# Mutating a minibinder against an HU domain-containing protein

Target, an HU domain-containing protein from Bacteroidales: MAFYKKFQSKLNDLWYPKAITTGTPITTDKVADKLSLLSTVTRGDTFAVLKNLGGVMADYMAMGRTVKIEGVGTFYYTAATNKRGVATSDEVNSGQINGIRVRFIPEVKRNSGKQVTTRSMVDVDVDWTDLEKLANGSTTGGNTGGGNQGGSGEGGLEEDPLG

Starting binder, 81 residues: DDFFNEKKFEKILEKFADSVAKAVKKLRKKGKLTKKNFKKVRKNLMKNFRKKYKGDDDFKKFMRDYLAAALQIIKYKIFNQ

Backbone model:
């Protein structure tokens, strides 16, 4: 389950969802374990890593986690929205999200921290939930019970503390 | 996807995989598969990739970061098993 916060653009005073990330970064060793690599690195194993790494990282990023690769940097998702802002914060919804962007921050650089905006390589379905409604469940009306984890499988949910 | 020609992406991954596997196999046969020597292999492969894909193109930037991440995963599996 991934999360968003509501924010109002000062450009047009319309409201949009903004993706947030939660939990500690997913580490190199956790990614490697998920890939189930063999002890010897054959051409087949090397290609399997290269081909499947994107999917493994996407699974974690779809849960709102960041993926930190030692010596390289950190990958995470941001929400892409079209021009359809809404007039009030109460109208903000996940339907305004029309895509996902993969962002990357290099490790140990004195850059501005903005390095690469890349287009999503991975077509994943993300269940977006308003963070304020999760935090303020008694006031949101109707969304409190439906936002629970677990629907389709245990793999994505076991990380519910997301950290 | 439209920005990523999947066949172009896969072709690049295949060539890179061949290069990595060949280098690792060569080092293993010589008994020189060490973290230091793998680091040299990594630097050379990334240098060649950056030379070929130099620029600000989003695809090139993503590929550099992706391949660097993949090499670190491969390093981890080689030396932590």
């Amino acid at each position: 389950m991934a999360f968003y916060k509501k924010f109002q653009s000062k450009l047009n005073d319309l409201w949009y969802p903004k993706a947030i990330t939660t939990g500690t970064p997913i580490t190199t060793d956790k990614v490697a374990d998920k890939l189930s690599l063999l002890s010897t690195v054959t051409r087949g194993d090397t290609f399997a890593v290269l081909k499947n790494l994107g999917g493994v990282m996407a699974d974690y990023m779809a849960m709102g986690r960041t993926v930190k690769i030692e010596g390289v940097g950190t990958f995470y998702y941001t929400a892409a929205t079209n021009k359809r802002g809404v007039a009030t914060s109460d109208e903000v919804n996940s339907g305004q999200i029309n895509g996902i962007r993969v962002r990357f921050i290099p490790e140990v650089k004195r850059n501005s921290g903005k390095q690469v905006t890349t287009r999503s390589m991975v077509d994943v379905d993300v269940d977006w939930t308003d963070l304020e409604k999760l935090a303020n469940g008694s006031t949101t009306g109707g969304n409190t019970g439906g936002g629970n984890q677990g629907g389709s499988g245990e793999g994505g949910l076991e990380e519910d503390p997301l950290g | 996807d439209d920005f990523f020609n999947e066949k172009k992406f896969e072709k690049i991954l295949e060539k890179f995989a061949d290069s990595v596997a060949k280098a690792v196999k060569k080092l293993r046969k010589k008994g020189k598969l060490t973290k230091k020597n793998f680091k040299k292999v990594r630097k050379n492969l990334m240098k060649n990739f950056r030379k070929k894909y130099k620029g600000d193109d989003d695809f090139k930037k993503f590929m550099r970061d992706y391949l660097a991440a993949a090499l670190q995963i491969i390093k981890y599996k080689i030396f932590n098993q």

Binder helix 1 lies along the target helix bearing R43, F47, L50 and K51. Binder helix 3 crosses target strand residues I69, V72, F75 and F104 and reaches toward A32, while the binder's N-terminal loop sits near target R119 and M121.

All structures and binding outcomes here are computed; none is measured. Each mutant is compared with the parent sequence, the best design up to that point.

## 1. F62W/A70N

This mutant underperforms the starting parent sequence in silico. In helix 3, F62 rests against target T118 and M121, and A70 against target L50. The mutant has no reliable pose. Extra bulk or a polar amide beside leucine could be responsible, but the mutations are not separated.

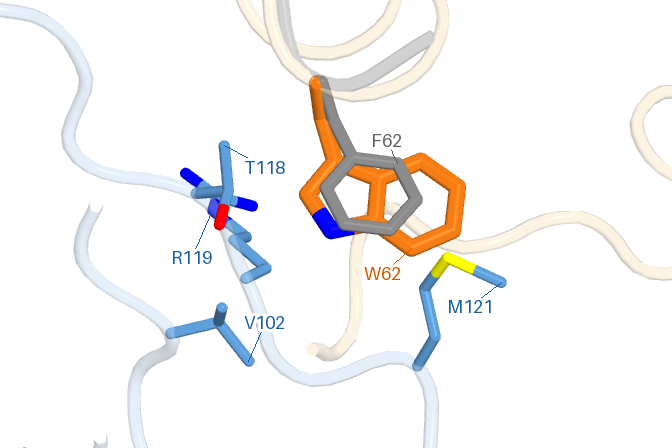
F62W laid onto the parent's pose near target T118, R119 and M121, with the old side chain gray, the new one orange and target residues blue. Dashes in these pictures mark polar contacts in a single prediction; some don't hold up in repeat predictions, and the text doesn't count them.

## 2. E14D

E14D outperforms the parent sequence in silico by a wide margin. The shorter helix 1 side chain still touches target F47 and adds a salt bridge with target R43, suggesting a better-placed carboxylate. Binder D2 also gains a salt bridge with target R101 and a backbone hydrogen bond with target T117. This mutant becomes the parent sequence.

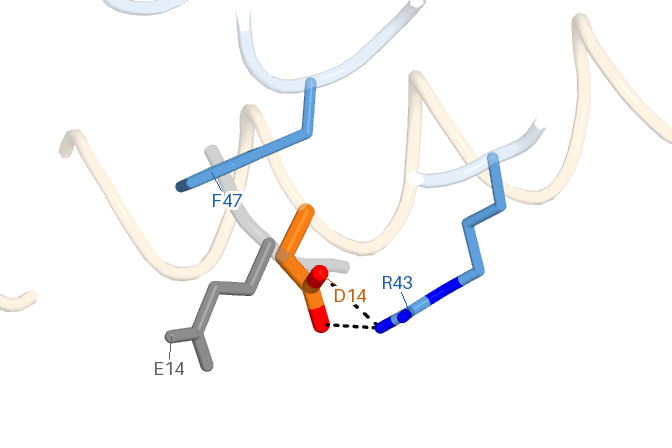
E14D with target R43 and F47.

## 3. D65P/Q72E

In silico, this pair badly underperforms the parent sequence. In helix 3, P65 touches target F75 and F104 but cannot keep D65's salt bridge with target R110. E72 loses Q72's hydrogen bond to the target E70 backbone, having no amide to donate it. Either loss could matter.

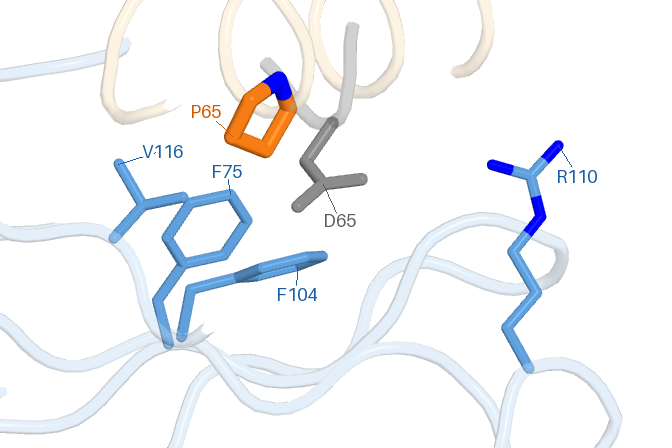
D65P with target F75, F104, R110 and V116.

## 4. K77L

The mutant underperforms heavily in silico. K77, late in helix 3, hydrogen-bonds to the backbone of target A32 and L35. Leucine has no amine to offer those carbonyls, which may explain why no dependable pose emerges.

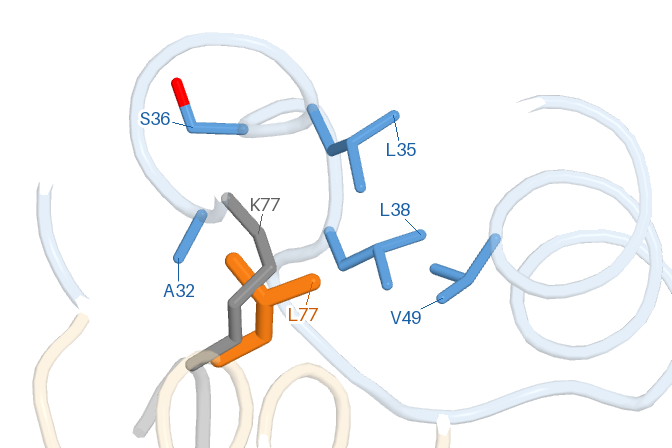
K77L with target A32, L35, S36, L38 and V49.

## 5. A68F

A68F also underperforms in silico, by a large margin. The methyl group of A68 in helix 3 sits against target V72. With phenylalanine the placement becomes uncertain, probably because the ring needs more room than this spot allows.

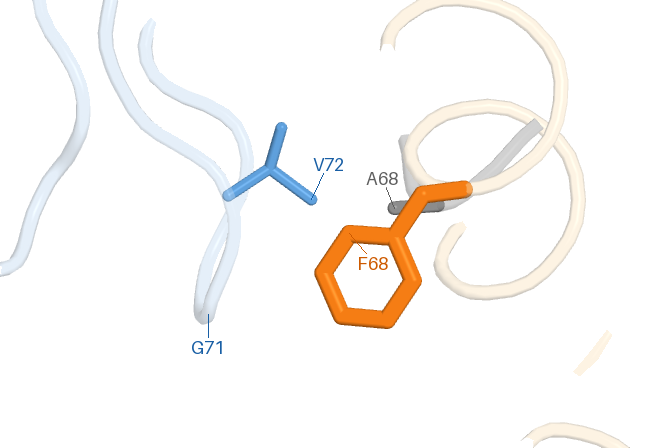
A68F with target G71 and V72.

## 6. D65P

On its own, D65P greatly underperforms the parent sequence in silico. Proline trades the salt bridge with target R110 for nonpolar contact with target F75 and M121. The pose shifts, and binder D2 releases target R101 and T117. Proline may also distort helix 3. The pair in mutant 3 therefore did not need Q72E to fare poorly.

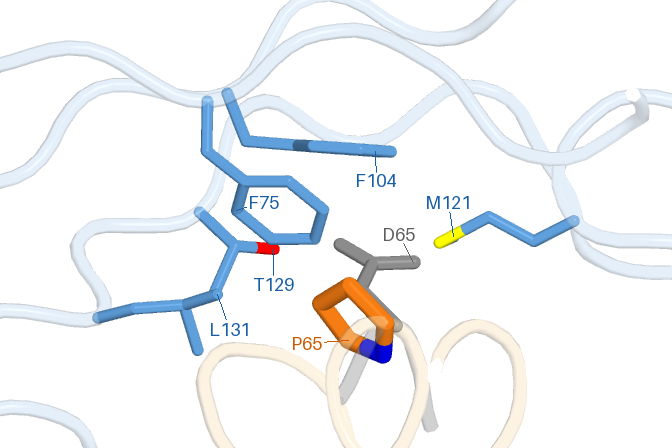
D65P, with the old binder laid onto the new pose, near target F75, F104 and M121.

## 7. E6D

Here the mutant underperforms sharply in silico. E6 in helix 1 touches target T118 and hydrogen-bonds to the backbone of target R119 and S120. D6 holds no lasting contact, the pose moves, and binder D2 loses its partners. The shortening that helps at position 14 apparently leaves this carboxylate out of reach.

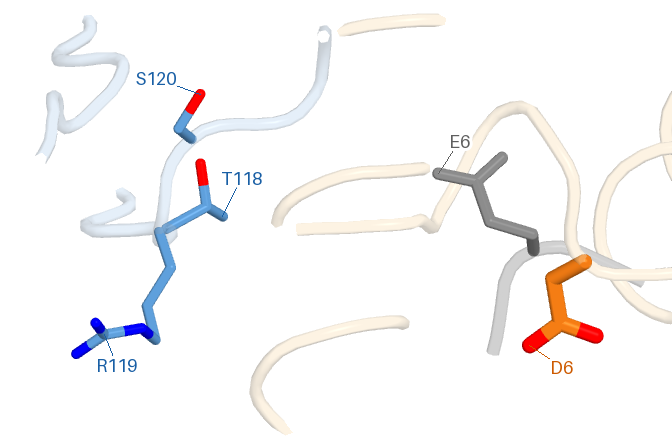
E6D with target T118, R119 and S120.

## 8. F16M

F16M markedly underperforms the parent sequence in silico. Either side chain contacts target L50 from helix 1, so the local contacts do not explain the drop. Elsewhere, binder F4 loses a backbone hydrogen bond with target T117, and binder D65 its salt bridge with target R110.

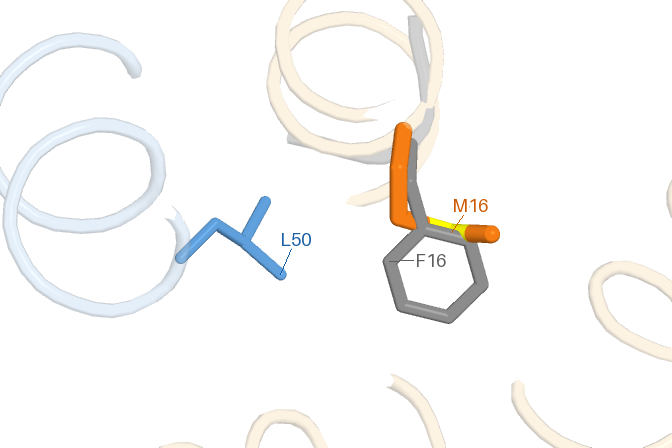
F16M with target L50.

## 9. F9Q/D65I

The double mutant underperforms in silico. In helix 1, Q9 gives up F9's contact with target T118. I65 meets target F75, F104 and V124 but forfeits the salt bridge with target R110. The pose shifts, and neither mutation can be blamed alone.

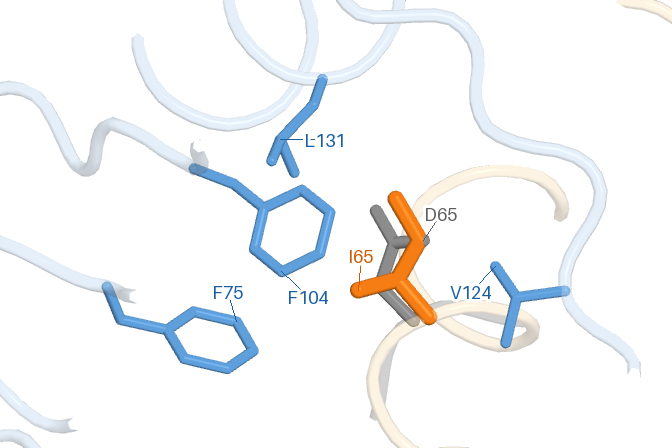
D65I, with the old binder laid onto the new pose, near target F75, F104 and V124.

## 10. D1E

Against the parent sequence, D1E underperforms severely in silico. The backbone of N-terminal D1 hydrogen-bonds to target K114, whereas E1 finds no stable partner. Binder F4 also loses its backbone bond with target T117. The loop seems sensitive, though the contacts do not show why an extra methylene costs so much.

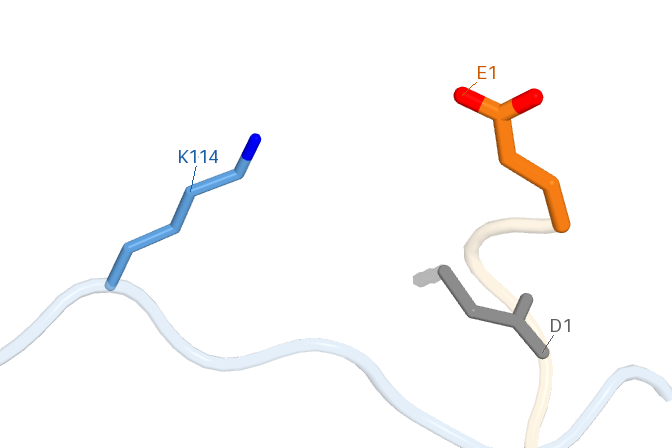
D1E with target K114.

## 11. E10R/L13A

This pair underperforms by a wide margin in silico. In helix 1, E10 forms a salt bridge with target K51, and L13 nestles against target F47, L50 and K51. The mutant cannot be placed reliably. Charge repulsion, lost nonpolar surface or both may be responsible.

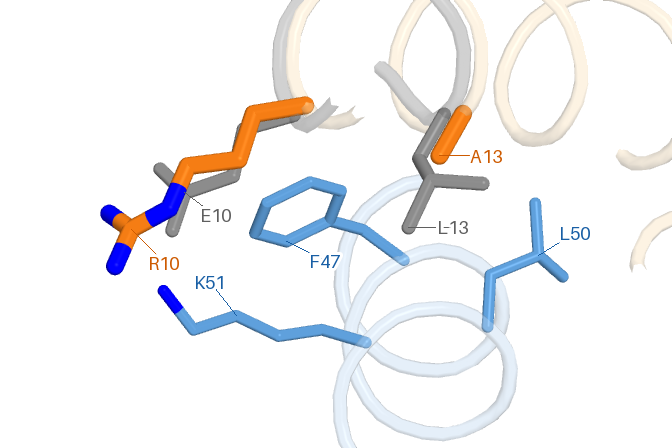
E10R/L13A laid onto the parent's pose near target F47, L50 and K51.

## 12. L13I/A17E

In silico, L13I/A17E strongly underperforms the parent sequence. L13 and A17 flank target F47, with A17 also against target T46. No trustworthy pose remains. Isoleucine's branching may fit poorly, or glutamate may crowd a charge into alanine's small space.

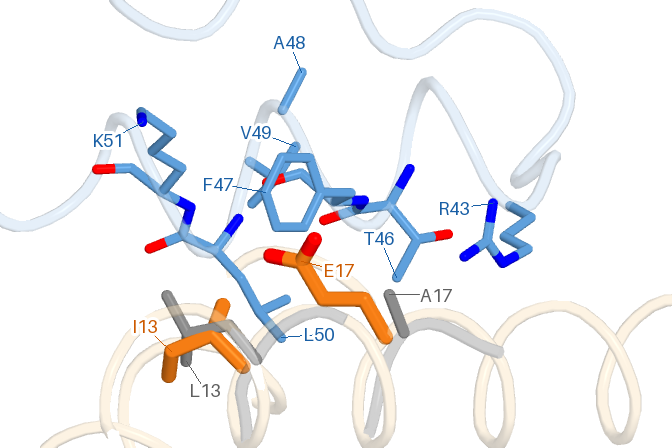
L13I/A17E laid onto the parent's pose near target T46, F47, L50 and K51.

## 13. Y66W

Y66W underperforms drastically in silico. From helix 3, Y66 lies against target L53, G54 and M121 and hydrogen-bonds to the backbone of target L50 and G54. Tryptophan is larger and lacks the hydroxyl, which plausibly explains the lack of a settled pose.

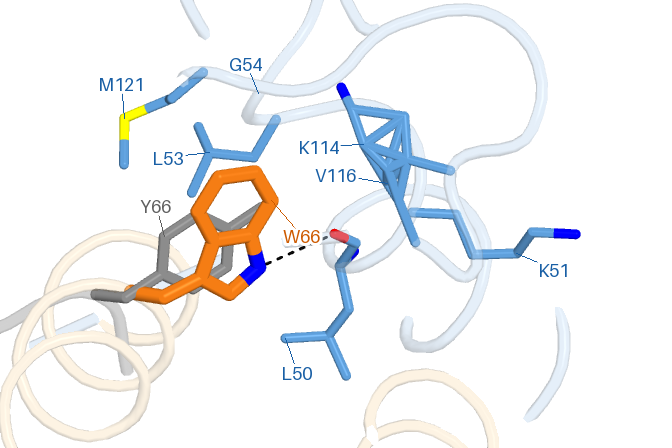
Y66W with target L50, L53, G54 and M121.

## 14. E6R/D14I

The mutant substantially underperforms the parent sequence in silico. R6 forms a salt bridge with target D123 but abandons E6's bonds to the target backbone. I14 keeps contact with target F47 and loses the salt bridge with target R43. The new ion pair apparently cannot offset the combined losses.

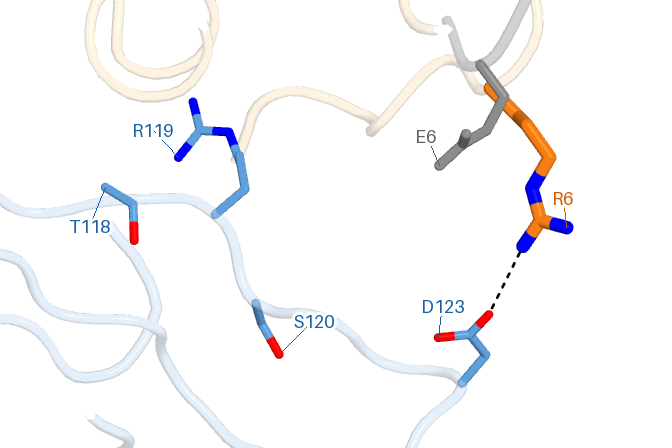
E6R with target T118, R119, S120 and D123.

## 15. D65L

With D65L, the design underperforms heavily in silico. Leucine touches target F75 and F104, but the salt bridge with target R110 disappears and the pose shifts. Since leucine suits helices, the shared problem with P65, I65 and L65 is probably the missing charge.

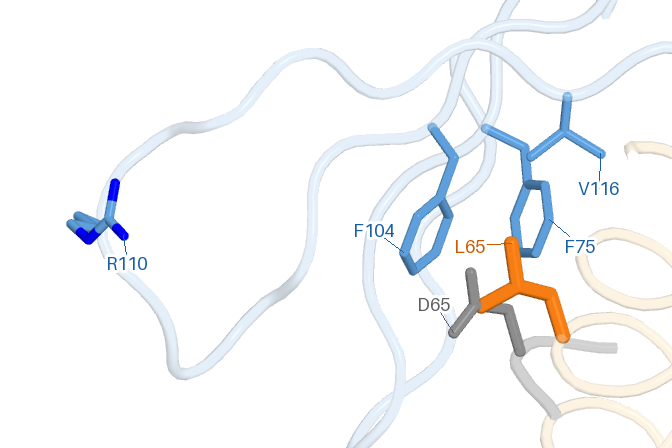
D65L with target F75, F104, R110 and V116.

## 16. F16M/K61L

This mutant far outperforms the parent sequence in silico. M16 keeps the contact with target L50. In helix 3, K61 only grazes target N111, S112 and G113, and L61 has no persistent target contact. Binder I74 gains contact with target L38 and L50, and binder K77 with target L35, while binder A70 leaves target L50.

F16M alone fared poorly, so K61L makes the difference in this background, though it is never tested by itself. Its contacts do not explain the gain; removing a positive charge near target R110 and K114 might help. Both mutations are kept.

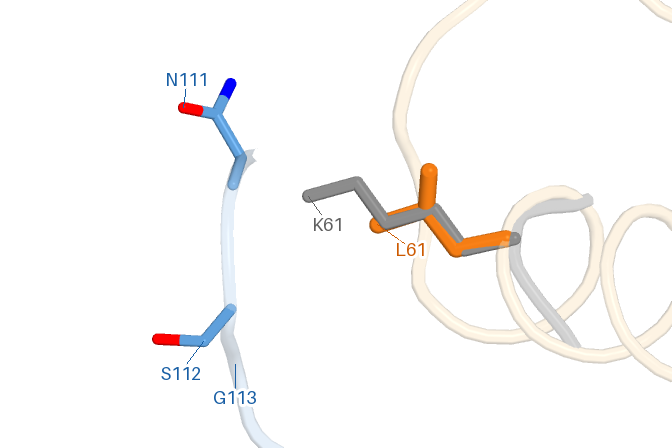
K61L with target N111, S112 and G113.

## The best design

The best design, E14D/F16M/K61L, far outperforms the start in silico and has a confidently predicted interface.

Final sequence: DDFFNEKKFEKILDKMADSVAKAVKKLRKKGKLTKKNFKKVRKNLMKNFRKKYKGDDDFKLFMRDYLAAALQIIKYKIFNQ

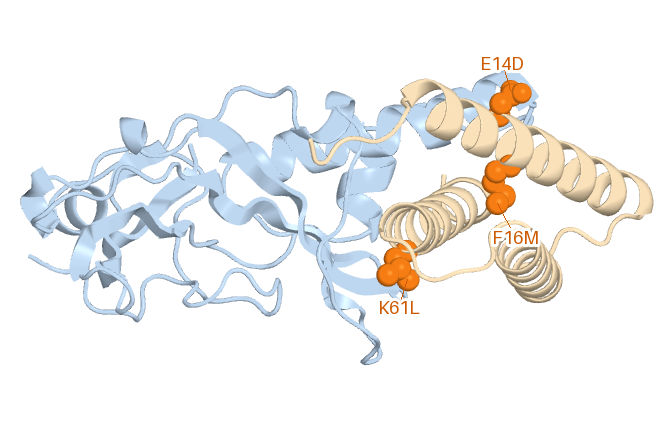
The final complex, with the target pale blue, the binder pale orange and side chains that differ from the start as orange spheres.

## What this target wants

The predictions favor acidic binder residues facing the target's basic ones: D14 at R43, D65 at R110 and, on less direct evidence, E10 at K51 and D2 at R101. Length matters, with aspartate preferred at binder positions 1 and 14 and glutamate at 6.

They also favor hydrogen bonds to the target backbone, from binder E6, Y66 and K77, and an N-terminal loop held against target T117. The modelled nonpolar contacts place binder L13 and A17 on target F47, binder F62 on target M121, and a small binder A68 on target V72. Methionine at binder position 16 is favored only alongside L61.

The predictions argue against larger rings at binder positions 66 and 68, against shortening E6, and against replacing D65 or K77 with nonpolar residues, even where those gain packing.